The target was a DUF2249 domain-containing protein from Deinococci: MGSRFLDNRGLEPPDPMIRTLEALEGMAPGEVLVIHNDRVPVYLLPQLADAGAEYQVEELPDGSARVRITKGA

The starting antibody Fv, with VH and VL each numbered sequentially, was: VH: EVQLLESGGGVVQPGGSLRLSCAASGFDIEFFAMNWVRQAPGRGLEWVSAISKSGNQTYYADSVKGRFTISRDNSKNTLYLQMNSLRAEDTAVYYCAKLFNRSSDWDPEYNGDYWGQGTLVTVSS VL: DIVMTQSPLSLPVTPGEPASISCRSSQSLEFSPGTNELDWYLQKPGQSPQLLIYLASNRFSGVPDRFSGSGSGTDFTLKISRVEAEDVGVYYCMQTLDSPYTFGQGTRLEIK

In silico complex, binder last:
């Protein structure tokens, strides 16, 4: 099952969060979405946990962040 | 005016240690990841290390892992590089840098690409 | 580590003429369709590196429009439409897809 990718860099809040949540709504359980944001999306992460998704955050040397999100059941 | 100013370079014997500092002014490093990049005399650029804004994540080139330690003190607006077990191949000018993140009209603080003028480290026997 | 290979390594140019620098990566730099994690830097004599192009094709603030970047995947090109004396220096490509970030060997541009 391949990963979906979403580049949220440069976008004005709340667009990065809206785009991420909309992408997840269209995904099947166990599918993976990788987002690339300007920074760690601190307000998104609790919403992912509340929705039962698993996630891993990587902060990059340029200060941006990638979040690997696995859709929950 | 943004400025990054490296210090602490010098001449050291192989196996020795040095600690580099990078003092930032004109912006607060607490909001950004910070980097060290080096350049051996007459050679190209080599990325060395990075540290996240919180200090919780650190990254190193394979050539320096286990010998160099990056750290930051946000209250002093200063980045550090502790260099141990130095080798001749570590001889270089060391630059402190805040690398450009993707440009954004809504948050222009992230639009900068800032480099210091470098500090020379010479490791000679 | 992603290996970046530049050519040529030395580039003498007559002022007013175009210049072209190639950069090749050991693996695709594409994060998402159409997004390539490749930046171009210029280091003028005696100066620190300065950013020219980010994400393969975007000019950084203040960079003259005679500089352009193109390419995708593993093959990238920096072009200078009309070289000026102030363009002398060493040009580096840098990948930002994976840590450790890595540079090409550099291309020294000189006026002949």
């Amino acid at each position: 099952m391949g990963s979906r990718f979403l580049d949220n860099r440069g976008l004005e809040p709340p667009d990065p969060m809206i785009r991420t949540l909309e992408a997840l709504e269209g995904m099947a359980p166990g599918e993976v979405l990788v987002i690339h944001n300007d920074r760690v999306p601190v307000y998104l992460l609790p919403q992912l946990a509340d929705a039962g998704a698993e996630y891993q955050v990587e902060e990059l040397p340029d200060g941006s962040a990638r979040v690997r999100i696995t859709k929950g059941a | 005016e943004v400025q990054l100013l490296e210090s602490g370079g010098g001449v050291v014997q192989p196996g020795g240690s040095l600690r580099l500092s990078c003092a930032a002014s004109g912006f607060d490093i607490e909001f950004f990841a910070m980097n060290w990049v080096r350049q051996a005399p007459g050679r190209g650029l080599e990325w060395v290390s990075a540290i996240s804004k919180s200090g919780n994540q650190t990254y190193y080139a394979d050539s320096v892992k286990g010998r160099f330690t990056i750290s930051r003190d946000n209250s002093k607006n200063t980045l550090y590089l502790q260099m141990n077990s130095l080798r001749a191949e570590d001889t270089a000018v060391y630059y402190c840098a805040k690398l450009f993140n993707r440009s954004s009209d809504w948050d222009p603080e992230y639009n900068g690409d800032y480099w210091g003028q470098g500090t020379l480290v010479t490791v000679s026997s | 580590d992603i290996v970046m290979t530049q050519s040529p390594l030395s580039l003498p140019v007559t002022p007013g003429e175009p210049a072209s620098i190639s950069c090749r990566s050991s693996q695709s730099l594409e994060f998402s369709p159409g997004t390539n994690e490749l930046d171009w830097y210029l280091q003028k004599p005696g100066q620190s590196p300065q950013l020219l192009i980010y994400l393969a094709s975007n000019r950084f603030s203040g960079v003259p429009d005679r500089f352009s970047g193109s390419g995708s995947g593993t093959d990238f090109t920096l072009k200078i439409s009309r070289v000026e004396a102030e363009d002398v220096g060493v040009y580096y490509c840098m990948q930002t897809l994976d840590s450790p970030y890595t540079f090409g060997q550099g291309t020294r541009l000189e006026i002949k």

All structures and outcomes described here were computed, and none was measured in an experiment.

## Variant 1: VH Ser104Gln

VH Ser104, in CDR-H3, rested against target Gly10. With Ser104Gln, predicted affinity fell sharply, and the starting design remained the parent sequence. The variant could not be placed reliably on the target, so crowding by the longer side chain was only a guess.

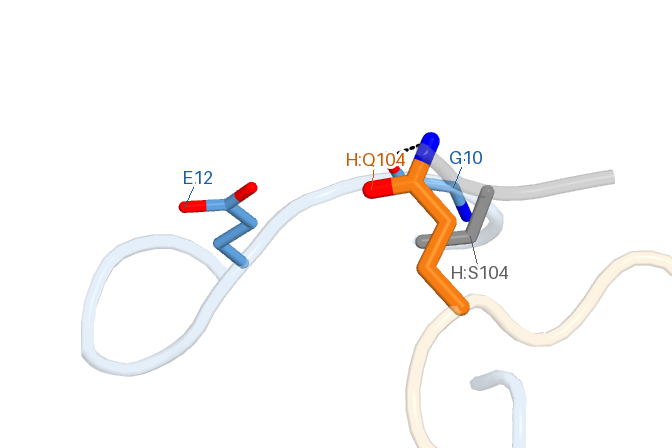
VH Ser104Gln, with the old side chain in gray, the new one in orange, and target Gly10 and Glu12 in blue. Each close-up shows one of several predicted models, with close polar atoms joined by dashes; the discussion ignores those that don't recur across predictions.

## Variant 2: VH Glu109Leu

VH Glu109, in CDR-H3, had no consistent contact with the target. Introducing Glu109Leu increased predicted affinity, and this became the parent sequence. Leucine made no consistent contact either. VH Arg102 lost both its salt bridge to target Asp7 and its charge clash with Arg9, while VL Asp98 lost its salt bridge to target Arg66. These changes did not clearly explain the gain.

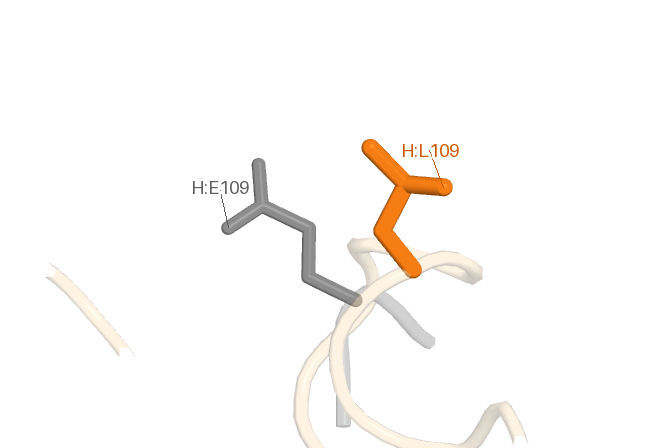
VH Glu109Leu, with no target residue near enough to show.

## Variant 3: VH Phe100Lys and Asn101Thr

In CDR-H3, VH Phe100 grazed target Asp62, while VH Asn101 hydrogen-bonded to the target's Asp38 backbone and lay against Ser64. The short version for this pair: likely much worse binding, so it was dropped. Lysine still grazed Asp62, but threonine sat against target Asp62 and Gly63 without the backbone bond. Either that loss or the lysine could have been responsible.

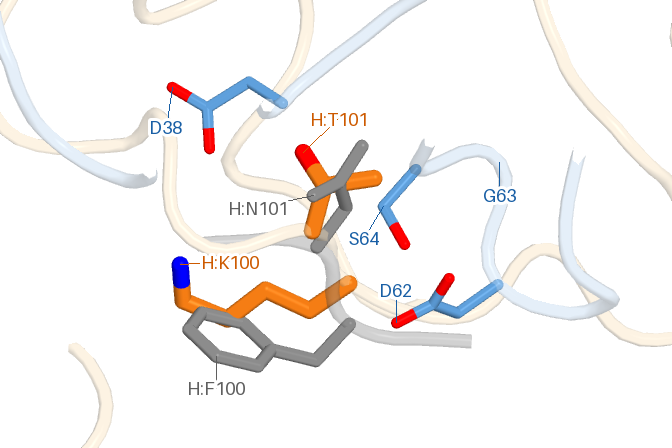
VH Phe100Lys and Asn101Thr with target Asp38, Asp62, Gly63 and Ser64.

## Variant 4: VH Arg102Leu

VH Arg102, in CDR-H3, lay against target Arg9 and Gly10. With Arg102Leu, computed affinity rose, and the mutation joined the parent sequence. Leucine kept both contacts, probably benefiting from covering this loop without placing a positive charge beside Arg9. The gain came despite VL Glu37 now approaching the like-charged target Asp7.

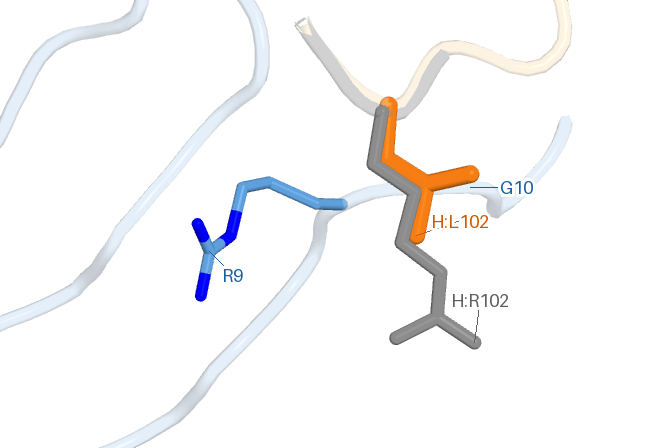
VH Arg102Leu with target Arg9 and Gly10.

## Variant 5: VH Phe100Lys and Asn101Ala

VH Phe100 still brushed target Asp62, and VH Asn101 held the target's Asp38 backbone and touched Ser64. Introducing Phe100Lys and Asn101Ala greatly decreased predicted affinity, and neither was kept. Both new residues only skimmed Asp62. VH Ser103 lost its hold on target Asp38 and VH Leu102 left target Gly10, suggesting a wider loosening of CDR-H3.

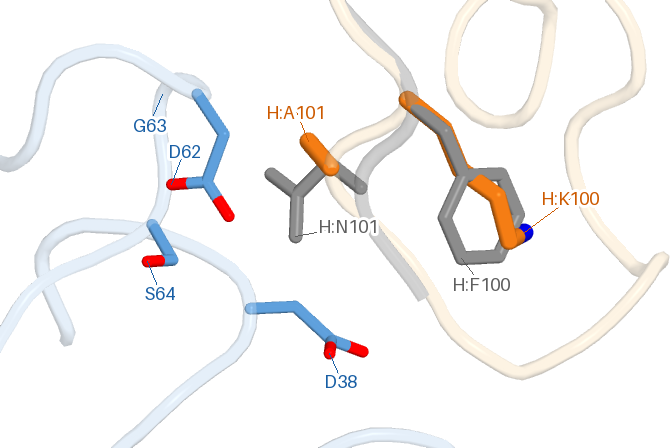
VH Phe100Lys and Asn101Ala with target Asp38, Asp62, Gly63 and Ser64.

## Variant 6: VL Thr96Ile

VL Thr96, in CDR-L3, just reached target Arg66. The short version for Thr96Ile: likely no change in binding, so the parent sequence stood. Isoleucine only grazed target Asp62 and Arg66. VL Leu55 gained contact with target Arg9, perhaps offsetting the loss of VH Tyr59's packing against target Glu59 and VH Tyr110's bond to the target's Asp38 backbone.

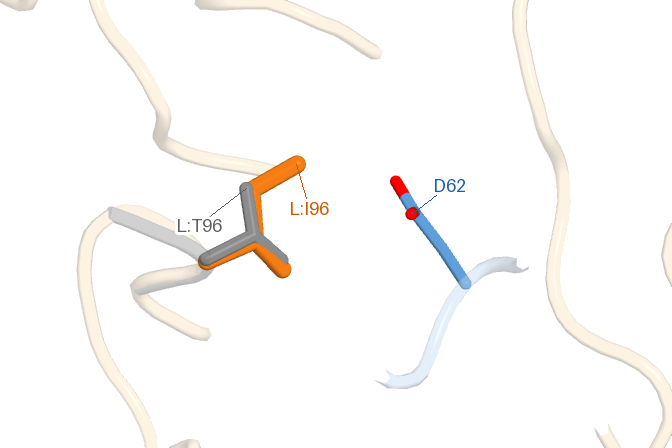
VL Thr96Ile with target Asp62.

## Variant 7: VH Ser54Asp

VH Ser54, in CDR-H2, made glancing contact with target Glu59. With Ser54Asp, modelled affinity stayed about where it was, and the mutation was left out. Aspartate put a negative charge near Glu59, but water may have screened the repulsion at this peripheral position.

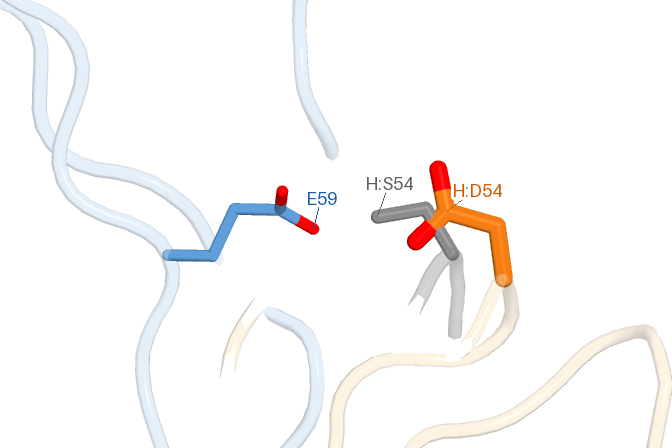
VH Ser54Asp with target Glu59.

## Variant 8: VH Gln57Lys and VL Thr96Ile

VH Gln57, in CDR-H2, lay against target Glu59 and hydrogen-bonded to its backbone, while VL Thr96 grazed target Arg66. Introducing both mutations increased predicted affinity, and both entered the parent sequence. Lysine only brushed Glu59, and isoleucine only brushed Arg66. Among other shifts, VH Tyr59 moved its packing to target Pro61, and VH Asn101 settled against target Asp38.

Since Thr96Ile alone had been neutral, the gain presumably needed the lysine, alone or in combination. Longer-range attraction to the acidic stretch around Glu59 was plausible, although no salt bridge appeared.

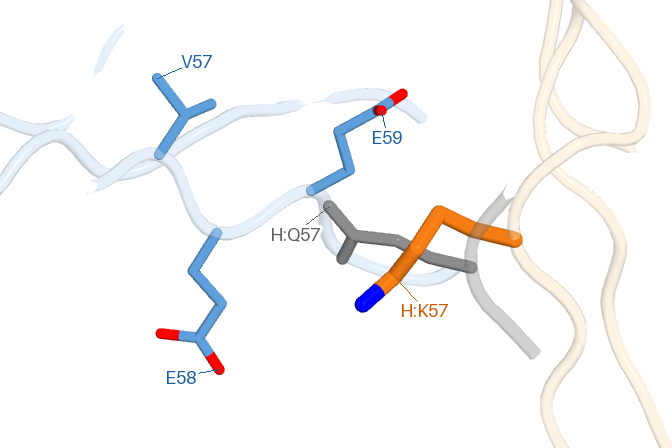
VH Gln57Lys with target Val57, Glu58 and Glu59.

## Variant 9: VH Leu102Gln and VL Phe31Pro

VH Leu102 covered target Arg9 and Gly10, and VL Phe31, in CDR-L1, spanned target Phe5, Val34, His36 and Arg66. In short, this pair likely bound much worse, and it was discarded. Glutamine retained only Gly10 and proline only Phe5. Both patches lost packing, so neither mutation could be singled out.

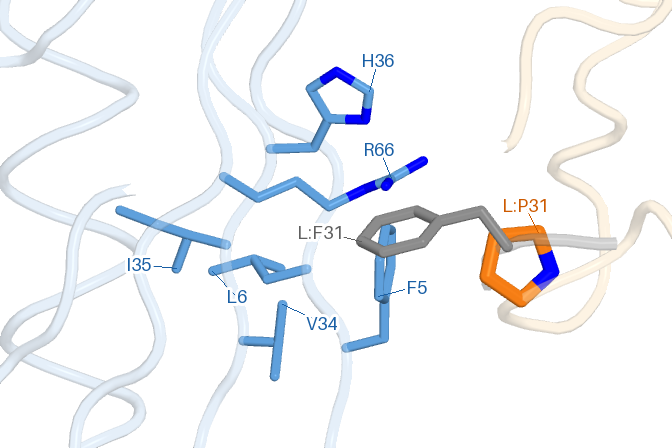
VL Phe31Pro with target residues including Phe5, Val34, His36 and Arg66.

## Variant 10: VH Trp106Asp

VH Trp106, in CDR-H3, leaned on target Glu12. With Trp106Asp, predicted affinity held roughly steady, and the parent sequence was retained. Aspartate replaced the packing with a like charge near Glu12, while VL Pro33 gained contact with target Phe5. The tryptophan probably contributed little.

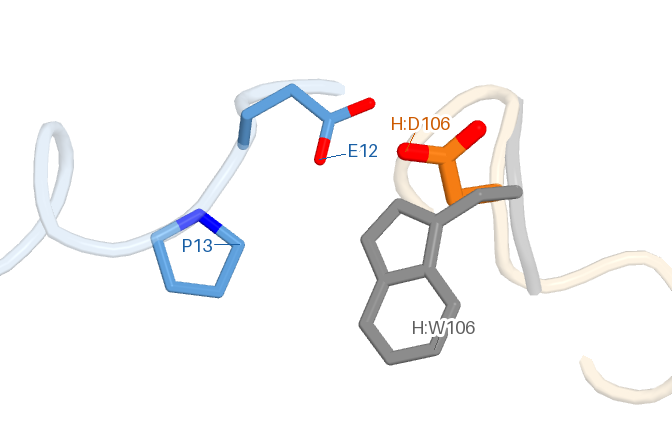
VH Trp106Asp with target Glu12 and Pro13.

## Variant 11: VH Phe100Lys

VH Phe100 had only its marginal contact with target Asp62. Introducing Phe100Lys alone decreased computed affinity, and it was not kept. Lysine grazed Asp62 too, but VH Asn101, Leu102 and Ser103 lost packing against target Ser64, Gly10 and Asp38, respectively. The phenylalanine probably supported the shape of CDR-H3, which could explain part of the larger losses in variants 3 and 5.

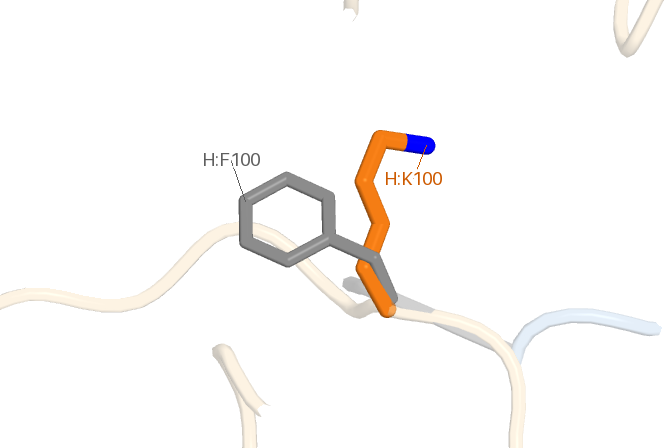
VH Phe100Lys, with no target residue near enough to show.

## Variant 12: VH Leu102Ile

VH Leu102 lay across target Arg9 and Gly10. The short version for Leu102Ile: likely worse binding, so leucine stayed. Isoleucine kept Arg9 but lost Gly10. Being nonpolar was apparently not enough, and branching closer to the backbone may have fitted this loop less well.

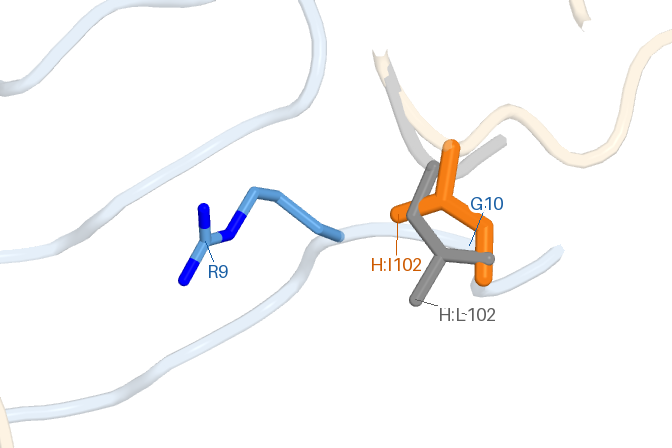
VH Leu102Ile with target Arg9 and Gly10.

## Variant 13: VH Leu102Arg and Leu109Glu

These mutations restored two starting residues, replacing VH Leu102, on target Arg9 and Gly10, and VH Leu109, which had no lasting contact. With both reversions, predicted affinity fell steeply, and the leucines were retained. No dependable complex emerged to show why, though the result agreed with variants 2 and 4.

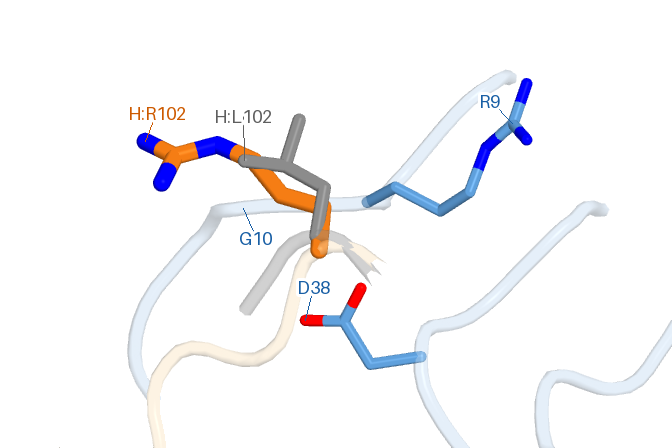
VH Leu102Arg with target Arg9, Gly10 and Asp38.

## Variant 14: VH Asn101Tyr and Tyr110Phe

VH Asn101 bonded to the target's Asp38 backbone and touched Asp38 and Ser64, while VH Tyr110, also in CDR-H3, rested on target Arg39. Introducing the pair greatly decreased modelled affinity, and it was rejected. The new tyrosine touched target Asp38 and Asp62 without the backbone bond, the phenylalanine had no consistent contact, and VH Ser103 lost its bond to Asp38. Either mutation could have disrupted this polar network.

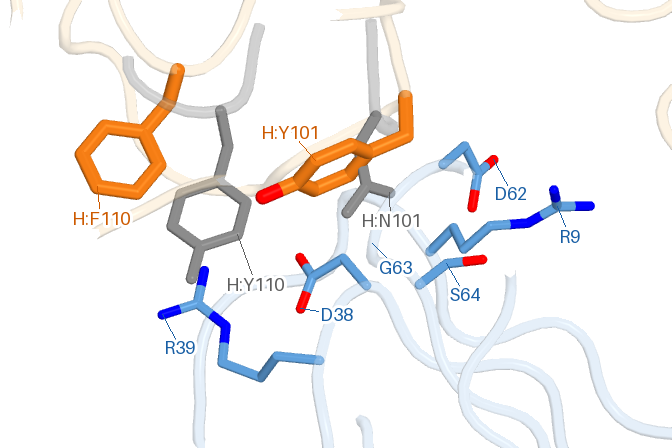
VH Asn101Tyr and Tyr110Phe with target residues including Asp38, Arg39, Asp62 and Ser64.

## Variant 15: VL Phe31Gln

VL Phe31 covered target Phe5, Val34, His36 and Arg66. The short version for Phe31Gln: likely no real change in binding, and phenylalanine stayed. Glutamine lay against Phe5 and His36 and hydrogen-bonded to His36 and Arg66. Those bonds plausibly compensated for the reduced nonpolar contact.

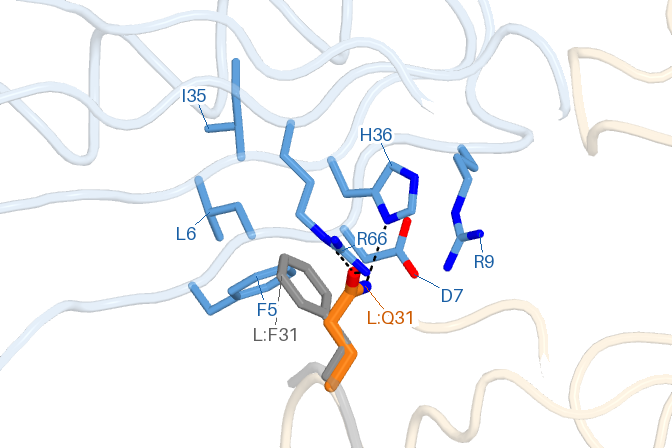
VL Phe31Gln with target residues including Phe5, His36 and Arg66.

## Variant 16: VL Phe31His and Tyr101Gln

VL Phe31 occupied that same patch, while VL Tyr101, in CDR-L3, pressed on target Pro61 and bonded to the Asp62 backbone. With both mutations, expected affinity dropped sharply, and neither was adopted. The complex could not be modelled reliably. Tolerance of glutamine at VL position 31 made the lost tyrosine the stronger suspect, but neither mutation was tested alone.

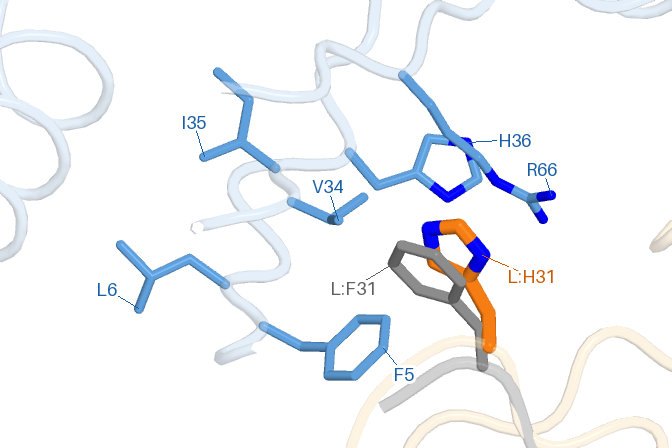
VL Phe31His, overlaid on the parent sequence's pose, with target residues including Phe5, Val34, His36 and Arg66.

## Variant 17: VH Tyr59Leu

VH Tyr59, in CDR-H2, hydrogen-bonded to the target's Glu59 backbone and flanked Pro61. Introducing Tyr59Leu greatly decreased predicted affinity, so tyrosine stayed. Leucine still touched Pro61 but could not supply the bond, and among other shifts VL Tyr101 lost its bond to the target's Asp62 backbone. The site seemed to need tyrosine's reach and hydroxyl as well as its nonpolar surface.

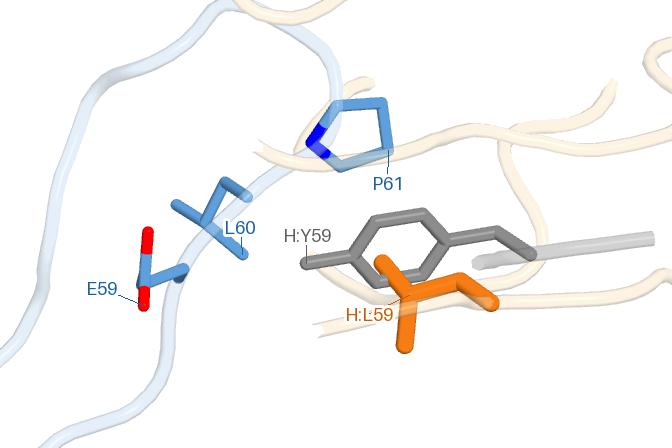
VH Tyr59Leu with target Glu59, Leu60 and Pro61.

## Variant 18: VH Ser104Gln and VL Tyr101Lys

VH Ser104 now touched target Glu12, and VL Tyr101 held target Pro61 and the Asp62 backbone. In short, this pair likely bound far worse, and it was not kept. No reliable placement was found. Ser104Gln had been damaging alone in the starting design, so the loss could not be assigned to Tyr101Lys.

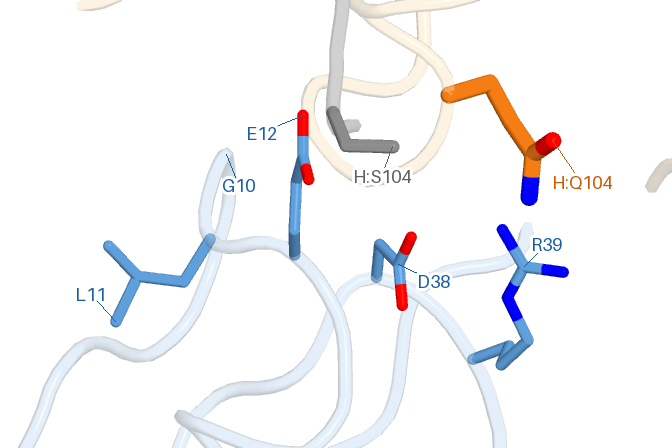
VH Ser104Gln, overlaid on the parent sequence's pose, with target Gly10, Leu11, Glu12, Asp38 and Arg39.

## The resulting design

The best design was variant 8, carrying VH Gln57Lys, Arg102Leu and Glu109Leu with VL Thr96Ile: VH: EVQLLESGGGVVQPGGSLRLSCAASGFDIEFFAMNWVRQAPGRGLEWVSAISKSGNKTYYADSVKGRFTISRDNSKNTLYLQMNSLRAEDTAVYYCAKLFNLSSDWDPLYNGDYWGQGTLVTVSS VL: DIVMTQSPLSLPVTPGEPASISCRSSQSLEFSPGTNELDWYLQKPGQSPQLLIYLASNRFSGVPDRFSGSGSGTDFTLKISRVEAEDVGVYYCMQILDSPYTFGQGTRLEIK

It was predicted to bind far better than the starting design, and its interface was modelled with confidence.

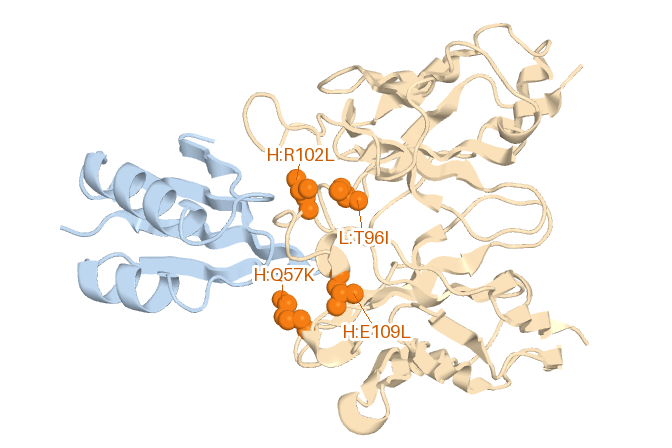
The whole final complex, with the target in pale blue, the binder in pale orange and the mutated side chains as orange spheres.

## What the target wanted

The predictions favored an aromatic cradle for target Pro61, formed by VH Trp47, VH Tyr59 and VL Tyr101 alongside the small VH Ala50. Both tyrosines and VH Asn35 hydrogen-bonded to the nearby target backbone. Lysine at VH 57 was favored when paired with isoleucine at VL 96.

In CDR-H3, they favored leucine at VH 102 over target Arg9 and Gly10, and a polar network in which VH Asn101, Ser103 and Asp107 engaged target Asp38 and Arg39, with VH Tyr110 alongside. Phenylalanine at VH 100 and leucine at VH 109 mattered despite little or no direct contact. VL Glu37 and Asp98 formed salt bridges to target Arg9 and Arg66 but were never varied. VL 31 accepted phenylalanine or glutamine, and VH 54 and 106 tolerated aspartate.

The predictions argued against lysine at VH 100, arginine or isoleucine at VH 102, glutamine in place of the small VH Ser104, glutamate at VH 109 and leucine at VH 59. Replacing VH Asn101, VH Tyr110 or VL Tyr101, or putting proline at VL 31, also looked risky, though that evidence came only from paired mutations.